Interviewer: The target is a putative Fis-like DNA-binding protein from a Gammaproteobacteria bacterium.

Target sequence: MNKLDGANASSSFALPETGKRFSHSPQPSHETPAQESTLRSQVERSLQRYFKQLDNEPATDLHRLVMSEVEAPLLEAVMRYTGNNQSKASIMLGLNRGTLRTKLKLYGML

Starting minibinder: SSEEIRFLEAALEVLADRQKQFRGKLERMKEQGASPIYLKATAQLMTEIFAAIEKQIREALRAAQ

Predicted complex (target, then binder):
Amino acid sequence: MNKLDGANASSSFALPETGKRFSHSPQPSHETPAQESTLRSQVERSLQRYFKQLDNEPATDLHRLVMSEVEAPLLEAVMRYTGNNQSKASIMLGLNRGTLRTKLKLYGML
Amino acid sequence: SSEEIRFLEAALEVLADRQKQFRGKLERMKEQGASPIYLKATAQLMTEIFAAIEKQIREALRAAQ
């Protein structure tokens, strides 16, 4: 079915050939509710719908459009938590201070 | 912990502000003549992204109680 890309999922660690329904299909499944409710799984489904809806329409800046909505609240919350201490925030975030400062400027937090 | 709760509440406030900013961005794209197909797809994508993030934060808040 997904021979172009689903074969890669099968080739990494394919389930036994048992004719099971769910592997990459939007079939009903008894997989854990946590997998279906995770941010990752929700984003994956939303992007699948997005690309289907776009059809052949050009799209730009998708990385910035999506990633900034996770990064901005992350940076704001960490800065509030550290009392605007960039050194502590950079350690907590795992970013060097220069990178943190650049991102804070990007989001208008400097 | 109370620190975790404050962190998550701050994240919710930022998320709400980002949604407001996105609606403004969408209006500007419309005024600038973006394709109706692109506008619809982008609006739906981001509405779903905001909802998914909010859901995770609220679940974490409930667990932190």
């Amino acid at each position: 079915m997904n021979k172009l890309d689903g074969a890669n999922a099968s080739s990494s660690f394919a389930l036994p050939e048992t004719g099971k329904r769910f592997s990459h299909s939007p079939q009903p499944s008894h997989e854990t509710p946590a997998q279906e409710s995770t941010l990752r799984s929700q984003v994956e489904r939303s992007l699948q719908r997005y690309f289907k809806q776009l059809d052949n329409e050009p799209a730009t800046d998708l990385h910035r459009l999506v990633m900034s909505e996770v990064e901005a609240p992350l940076l704001e919350a960490v800065m509030r938590y550290t009392g605007n201490n960039q050194s502590k925030a950079s350690i907590m975030l795992g970013l060097n201070r220069g990178t943190l400062r650049t991102k804070l400027k990007l989001y208008g937090m400097l | 912990s109370s620190e975790e709760i404050r962190f998550l509440e701050a994240a919710l406030e930022v998320l709400a502000d980002r949604q407001k900013q996105f609606r403004g961005k969408l209006e500007r794209m419309k005024e600038q003549g973006a394709s109706p197909i692109y506008l619809k797809a982008t609006a739906q994508l981001m509405t779903e992204i905001f909802a998914a993030i909010e859901k995770q934060i609220r679940e974490a808040l409930r667990a932190a109680q």

All the structures and binding effects here are computed from models, not measured.

Suppose we change the binder's Ala41 to Leu. What happens to binding?

Designer: It is predicted to weaken. Ala41, in the binder's second helix, rests against the target's Tyr50 and Leu54. Leucine keeps both and also reaches Gln53, so the contacts alone don't explain the loss. The spot may be too snug for a larger side chain. The starting design remains the baseline.

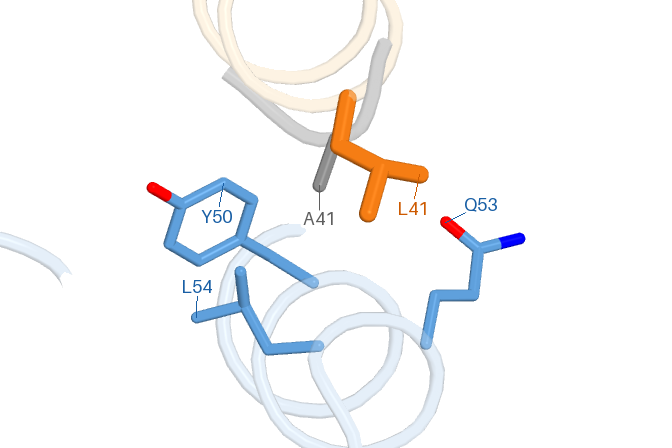
Ala41 to Leu beside the target's Tyr50, Gln53 and Leu54, with the old side chain gray, the new one orange and target residues blue. Throughout, dashed lines are the polar contacts of just the one model drawn; a bond that most other predictions lack is treated as absent in the text.

Interviewer: Would I regret ordering a binder with Glu3 to Phe and Ala41 to Asn?

Designer: Probably, as predicted binding is far worse. Glu3, in the first helix, hydrogen-bonds to the target's Tyr81, which phenylalanine cannot do, and asparagine brings a polar amide to a largely hydrophobic spot. But the mutant has no reliable modelled pose, so neither its contacts nor the blame can be assigned.

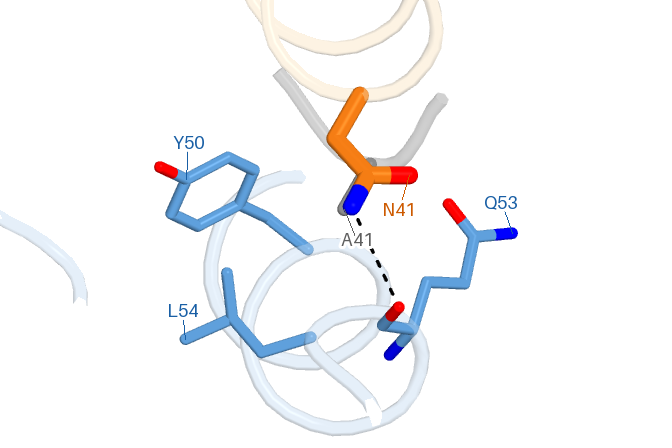
Ala41 to Asn, with the target's Tyr50, Gln53 and Leu54.

Interviewer: Does Ala41 to Thr on its own make the binder bind better?

Designer: No, it is expected to bind worse. Threonine touches the target's Tyr50 and Gln53 but gives up Leu54, and the binder's nearby Gln44 loses its hydrogen bond to Gln53. I infer that even a modest branch disturbs the close fit that alanine allows.

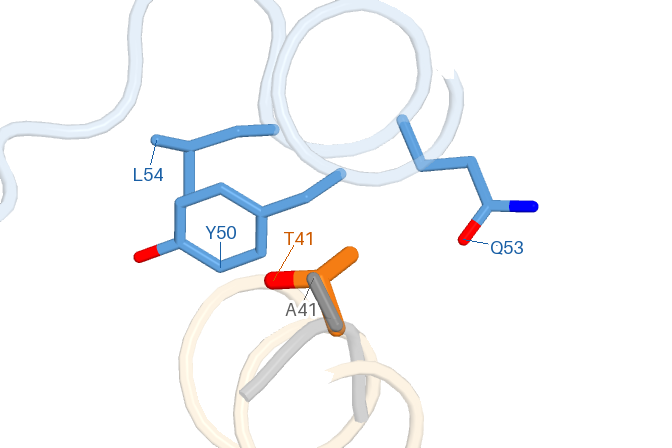
Ala41 to Thr, with the target's Tyr50, Gln53 and Leu54.

Interviewer: Does Ile37 to Ser strengthen the binder's hold?

Designer: No, the modelled hold gets weaker. Ile37, near the start of the second helix, leans on the target's Leu54 and Glu57. Serine makes a hydrogen bond to Glu57 but leaves Leu54, and that bond apparently doesn't repay the lost nonpolar contact.

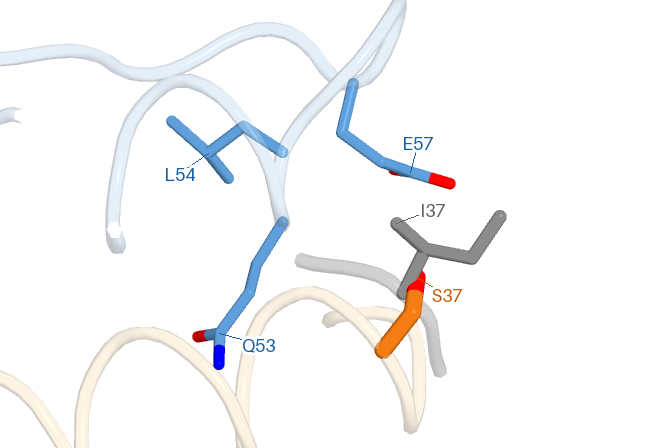
Ile37 to Ser, with the target's Gln53, Leu54 and Glu57.

Interviewer: What if the binder's Ile49 goes to Phe?

Designer: Binding would probably weaken, by the prediction. Ile49, further along the second helix, contacts the target's Val43. Phenylalanine keeps that and adds Val66, so no obvious local loss accounts for the result. A rigid ring may suit the space among these valines less well than an aliphatic chain.

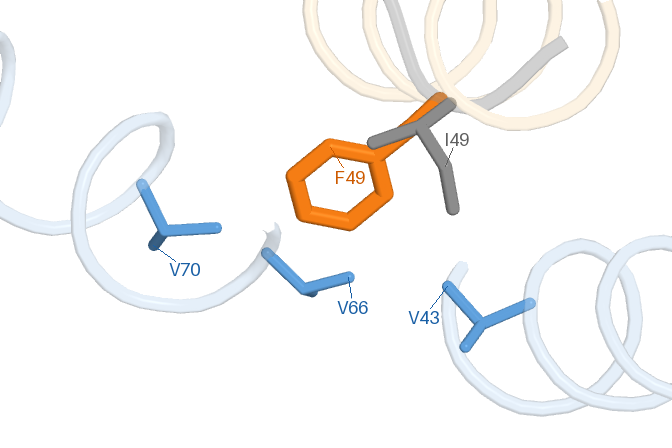
Ile49 to Phe, with the target's Val43, Val66 and Val70.

Interviewer: Is Val14 to Tyr with Lys55 to Leu an order I'd regret?

Designer: Probably, since computed binding gets worse. Val14, in the first helix, lies against the target's Pro73 and Glu76, and tyrosine extends to Ala72 as well. Near the end of the second helix, Lys55 only grazes the target's Ser37, while leucine settles against it. Both changes add contact, and I can't separate their effects.

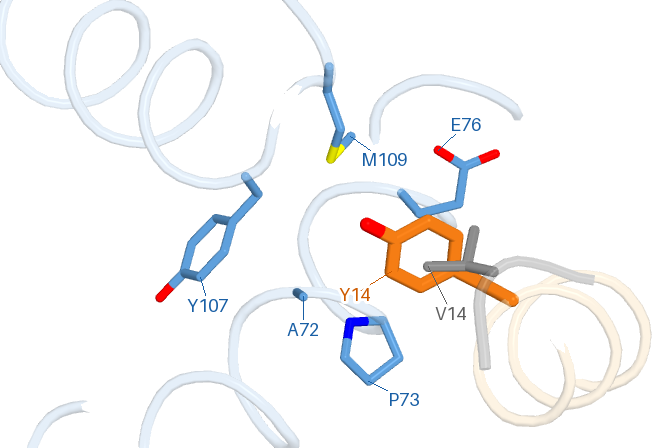
Val14 to Tyr, with the target's Ala72, Pro73, Glu76, Tyr107 and Met109.

Interviewer: Does Leu45 to Tyr improve binding?

Designer: No, the prediction is much worse. Leu45 sits midway along the second helix, among the target's Ser46, Leu47 and Tyr50. Tyrosine keeps those and reaches Val66, but the binder's neighbouring Met46 loses its own contact with Val66. The larger ring seems to crowd this hydrophobic patch, and its hydroxyl may be costly to bury.

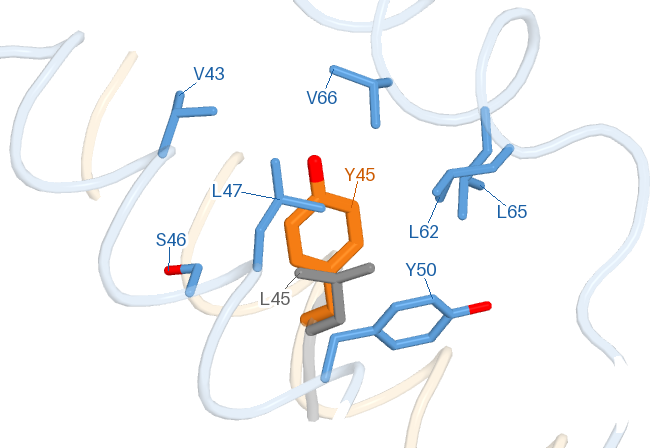
Leu45 to Tyr, with the target's Val43, Ser46, Leu47, Tyr50, Leu62, Leu65 and Val66.

Interviewer: Does Glu3 to Ser tighten the binder's grip?

Designer: No, predicted binding stays roughly where it is. Glu3 lies against the target's Tyr81 and hydrogen-bonds to it, whereas serine makes no lasting contact. That interaction at the binder's tip therefore looks dispensable. The binder's Gln56 also leaves the target's Thr38, as it does in several weaker mutants, so that loss is unlikely to explain them. The baseline is still the starting design.

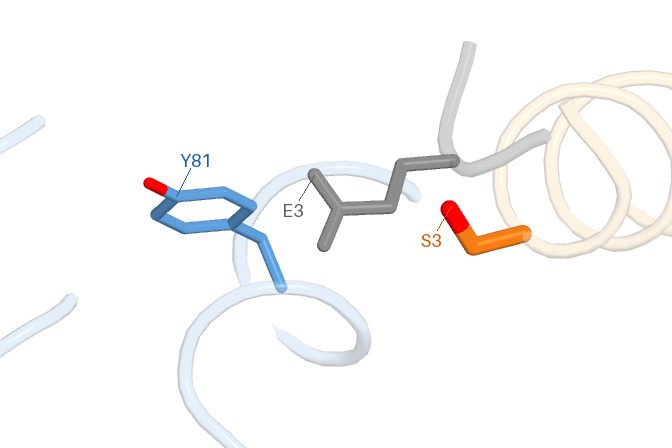
Glu3 to Ser, with the target's Tyr81.

Interviewer: Suppose we introduce Tyr38 to Trp and Ala41 to Val together. What happens?

Designer: Modelled binding falls sharply. The binder's Tyr38 rests on Ala59 in a target loop, while tryptophan leaves it and just brushes Tyr50, Leu54 and Pro58. Valine keeps the target's Tyr50 and Leu54 and adds Gln53, but the binder's Gln44 again loses its hydrogen bond to Gln53. That fits a shortage of room at position 41, though either change could be responsible.

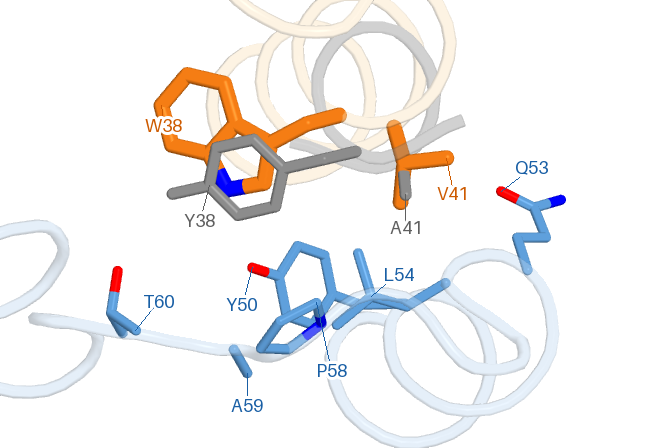
Tyr38 to Trp and Ala41 to Val, with the target's Tyr50, Gln53, Leu54, Pro58, Ala59 and Thr60.

Interviewer: Would I be sorry to order Ala52 to Lys?

Designer: Probably, because it is predicted to bind far worse. Ala52, late in the second helix, sits against the target's Gln42, and so does lysine. The contacts don't explain so large a drop. Perhaps a long, charged side chain is hard to accommodate where the helices come close, especially without a salt bridge.

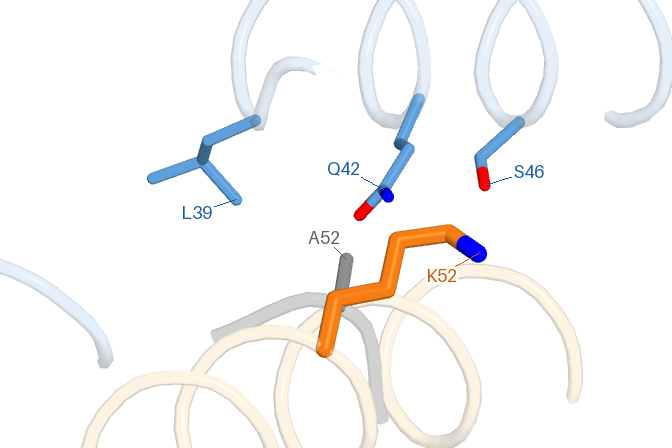
Ala52 to Lys, with the target's Leu39, Gln42 and Ser46.

Interviewer: Do Glu13 to Asp and Gln56 to Asp make it bind better?

Designer: No, computed binding goes down. In the first helix, Glu13 forms a salt bridge with the target's Arg80, and aspartate keeps no stable contact there. In the second, Gln56 hydrogen-bonds to the backbone of the target's Ser37 and touches Thr38 and Leu39, while aspartate only skims Leu39. Both replacements seem too short, though I can't tell which matters more.

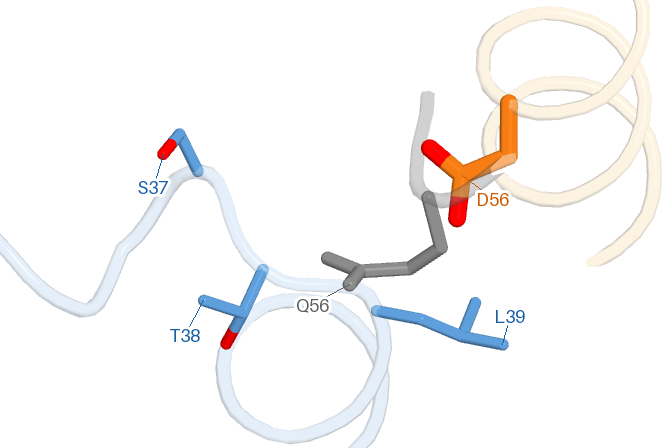
Gln56 to Asp, with the target's Ser37, Thr38 and Leu39.

Interviewer: Does Lys40 to Arg strengthen the hold?

Designer: No, it is expected to stay about the same. Lys40, in the second helix, has no consistent contact with the target, and arginine only brushes the target's Gln53. Trading one positive side chain for another at the margin seems to matter little, so the baseline stands.

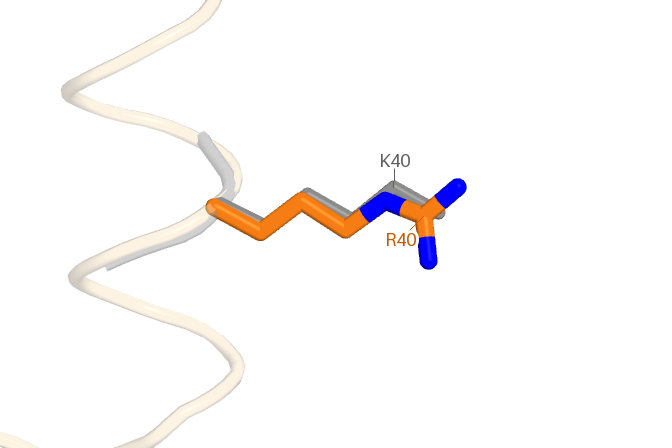
Lys40 to Arg, with the old binder laid onto the new pose and no target residue close enough to be drawn.

Interviewer: Say we change Ala10 to Ile. What happens to binding?

Designer: It is predicted to improve. Ala10, in the first helix, touches only the target's Arg80, whereas isoleucine spans Ala77, Arg80 and Tyr81, apparently filling spare room with nonpolar surface. Elsewhere, the binder's Phe22 meets the target's Glu69 and its Lys25 forms a salt bridge with that residue, although some contacts go, including the binder's Tyr38 with the target's Ala59. This mutant becomes the baseline.

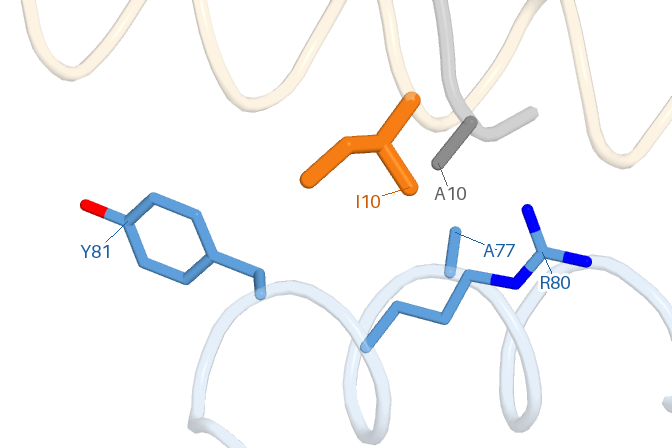
Ala10 to Ile, with the target's Ala77, Arg80 and Tyr81.

Interviewer: On that baseline, would I regret Ile37 to Thr?

Designer: Not really, as predicted binding is about unchanged. Here Ile37 rests on the target's Leu54, and threonine lightly touches Gln53, Leu54 and Glu57. Unlike serine, it has a branch and a methyl group, which may preserve enough of the fit, though serine was compared on a different baseline. Isoleucine stays.

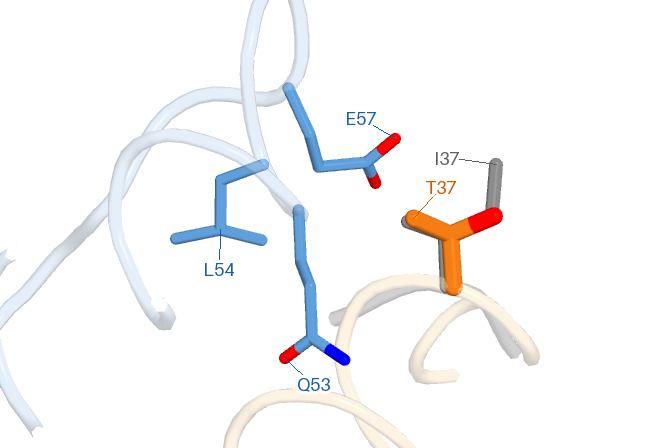
Ile37 to Thr, with the target's Gln53, Leu54 and Glu57.

Interviewer: Does Glu48 to Asp give better binding?

Designer: No, the prediction hardly moves. Glu48, in the second helix, hydrogen-bonds to the target's Ser46 and forms a salt bridge with Arg49. Aspartate loses the hydrogen bond but still touches Ser46 and pairs with Arg49, which suggests that this bond is expendable while the charge pair holds. The baseline keeps glutamate.

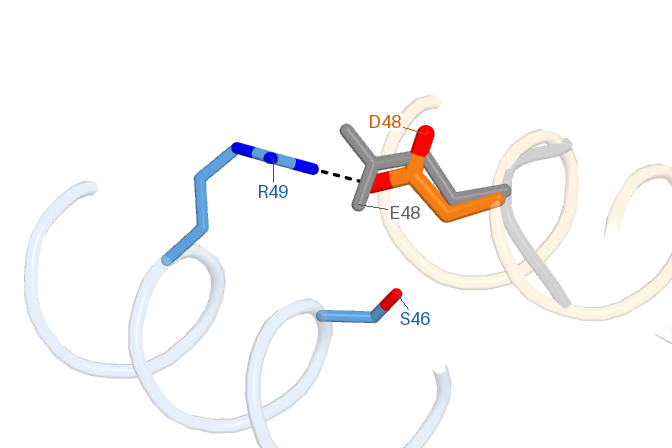
Glu48 to Asp, with the target's Ser46 and Arg49.

Interviewer: Do Arg6 to Lys and Ala52 to Leu strengthen the grip?

Designer: No, modelled binding gets weaker. Arg6, in the first helix, lies against the target's Tyr81 and hydrogen-bonds to its backbone, while lysine makes only glancing contact. Leucine adds the target's Leu39 and Val43 to Gln42, but the binder's Ile53 loses Leu39 and its Gln56 loses the bond to the target's Ser37. Bulk at position 52 may push the helix end away, which would also fit the lysine result there, but this pair doesn't isolate it.

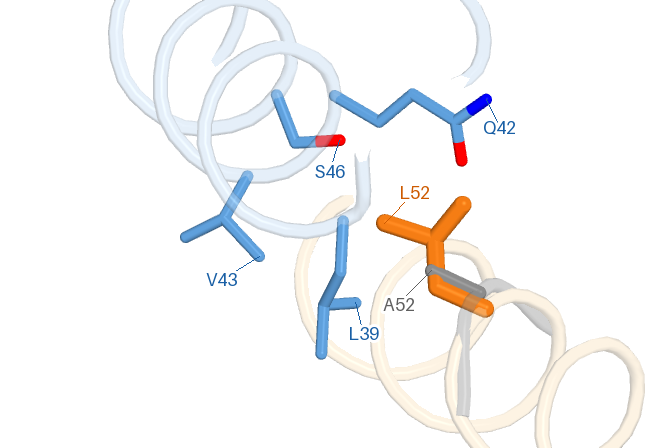
Ala52 to Leu, with the target's Leu39, Gln42, Val43 and Ser46.

Interviewer: Suppose Val14 goes to Ala. What then?

Designer: Binding is expected to improve. On this baseline, Val14 contacts the target's Pro73, Glu76, Ala77 and Arg80. Alanine keeps all but Arg80, and the binder's Arg18 regains a contact with the target's Ala72. The smaller side chain may let the first helix sit more comfortably, consistent with the weaker mutant that carried tyrosine here. The change joins Ile10 in the baseline.

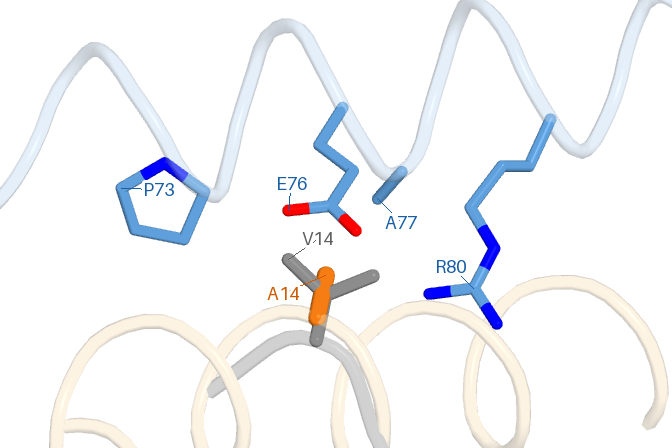
Val14 to Ala, with the target's Pro73, Glu76, Ala77 and Arg80.

Interviewer: Would I regret ordering Asp17 to Asn with Arg18 to Gln?

Designer: No, the pair improves predicted binding. Asp17, in the first helix, forms a salt bridge with the target's Arg80 but sits near the like charge of Glu76. Asparagine gives up the bridge and hydrogen-bonds to Glu76. At position 18, glutamine replaces arginine's salt bridge to the target's Glu69 with a hydrogen bond, keeping Pro73 but leaving Ala72. Relief of the repulsion is a plausible reason, though neither change can be credited alone. Both enter the baseline.

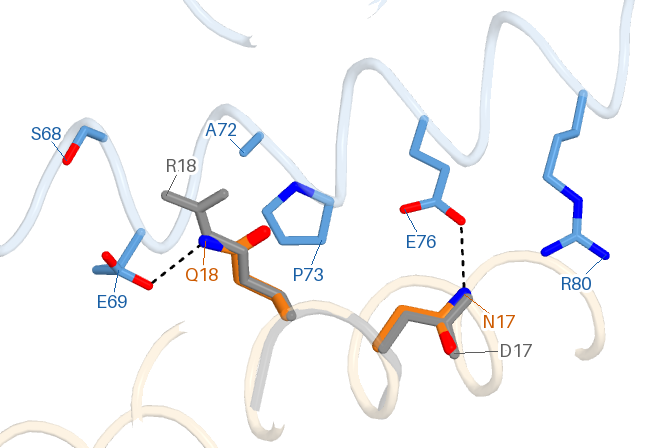
Asp17 to Asn and Arg18 to Gln, with the target's Ser68, Glu69, Ala72, Pro73, Glu76 and Arg80.

Interviewer: Do Glu3 to Gln and Arg6 to Glu make it bind better?

Designer: No, computed binding stays about the same. Both binder residues hydrogen-bond to the target's Tyr81, Arg6 through the tyrosine's backbone. Gln3 only grazes Tyr81, and Glu6 rests against it without the bond. These hydrogen bonds again appear to contribute little, and the baseline is unchanged.

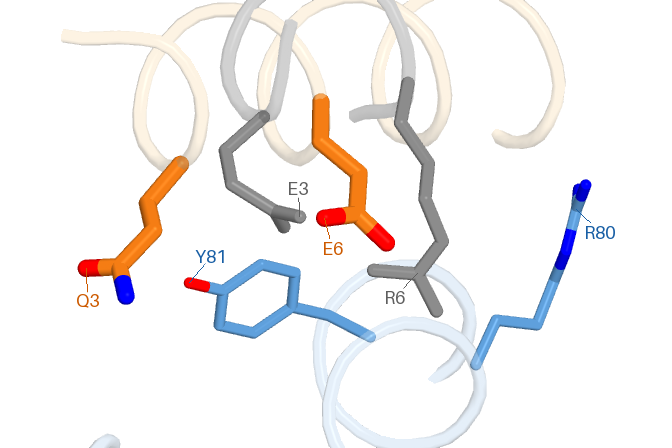
Glu3 to Gln and Arg6 to Glu, with the target's Arg80 and Tyr81.

Interviewer: Which design comes out best overall?

Designer: The one carrying Ala10 to Ile, Val14 to Ala, Asp17 to Asn and Arg18 to Gln, all in the first helix. It is predicted to bind far better than the starting design, with a confidently modelled interface.

Final sequence: SSEEIRFLEIALEALANQQKQFRGKLERMKEQGASPIYLKATAQLMTEIFAAIEKQIREALRAAQ

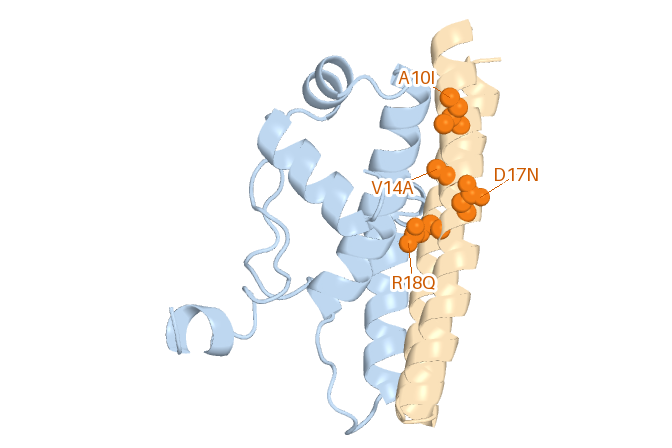
The whole final complex, with the target pale blue, the binder pale orange and the side chains that differ from the start as orange spheres.

Interviewer: So what does this target want from a binder?

Designer: Along the binder's first helix, the predictions favor a branched hydrophobic residue at position 10, against the target's Ala77, Arg80 and Tyr81, and a small one at 14, over Pro73 and Glu76. They favor neutral amides at 17 and 18, taken together, hydrogen-bonding to the target's Glu76 and Glu69. The binder's Glu13 and Lys25 supply salt bridges to the target's Arg80 and Glu69, though their individual worth is untested.

Along the second helix, they favor keeping the hydrophobic Leu45 and Ile49, on either side of Met46, against the target surface that includes Leu47, Tyr50 and Val66. Alanine is preferred at 41, facing the target's Tyr50 and Leu54, and at 52, facing Gln42. Position 37 does best with a branched side chain near the target's Leu54. Either acid serves at 48 opposite the target's Arg49, and positions 3 and 40 tolerate the polar swaps tried.

The predictions argue against enlarging positions 41 and 52, putting aromatic rings at 45 or 49, trimming 37 to serine, or shortening 13 and 56 together. Extra contact often comes with weaker predicted binding here, so they favor added bulk only where there seems to be room, as at position 10.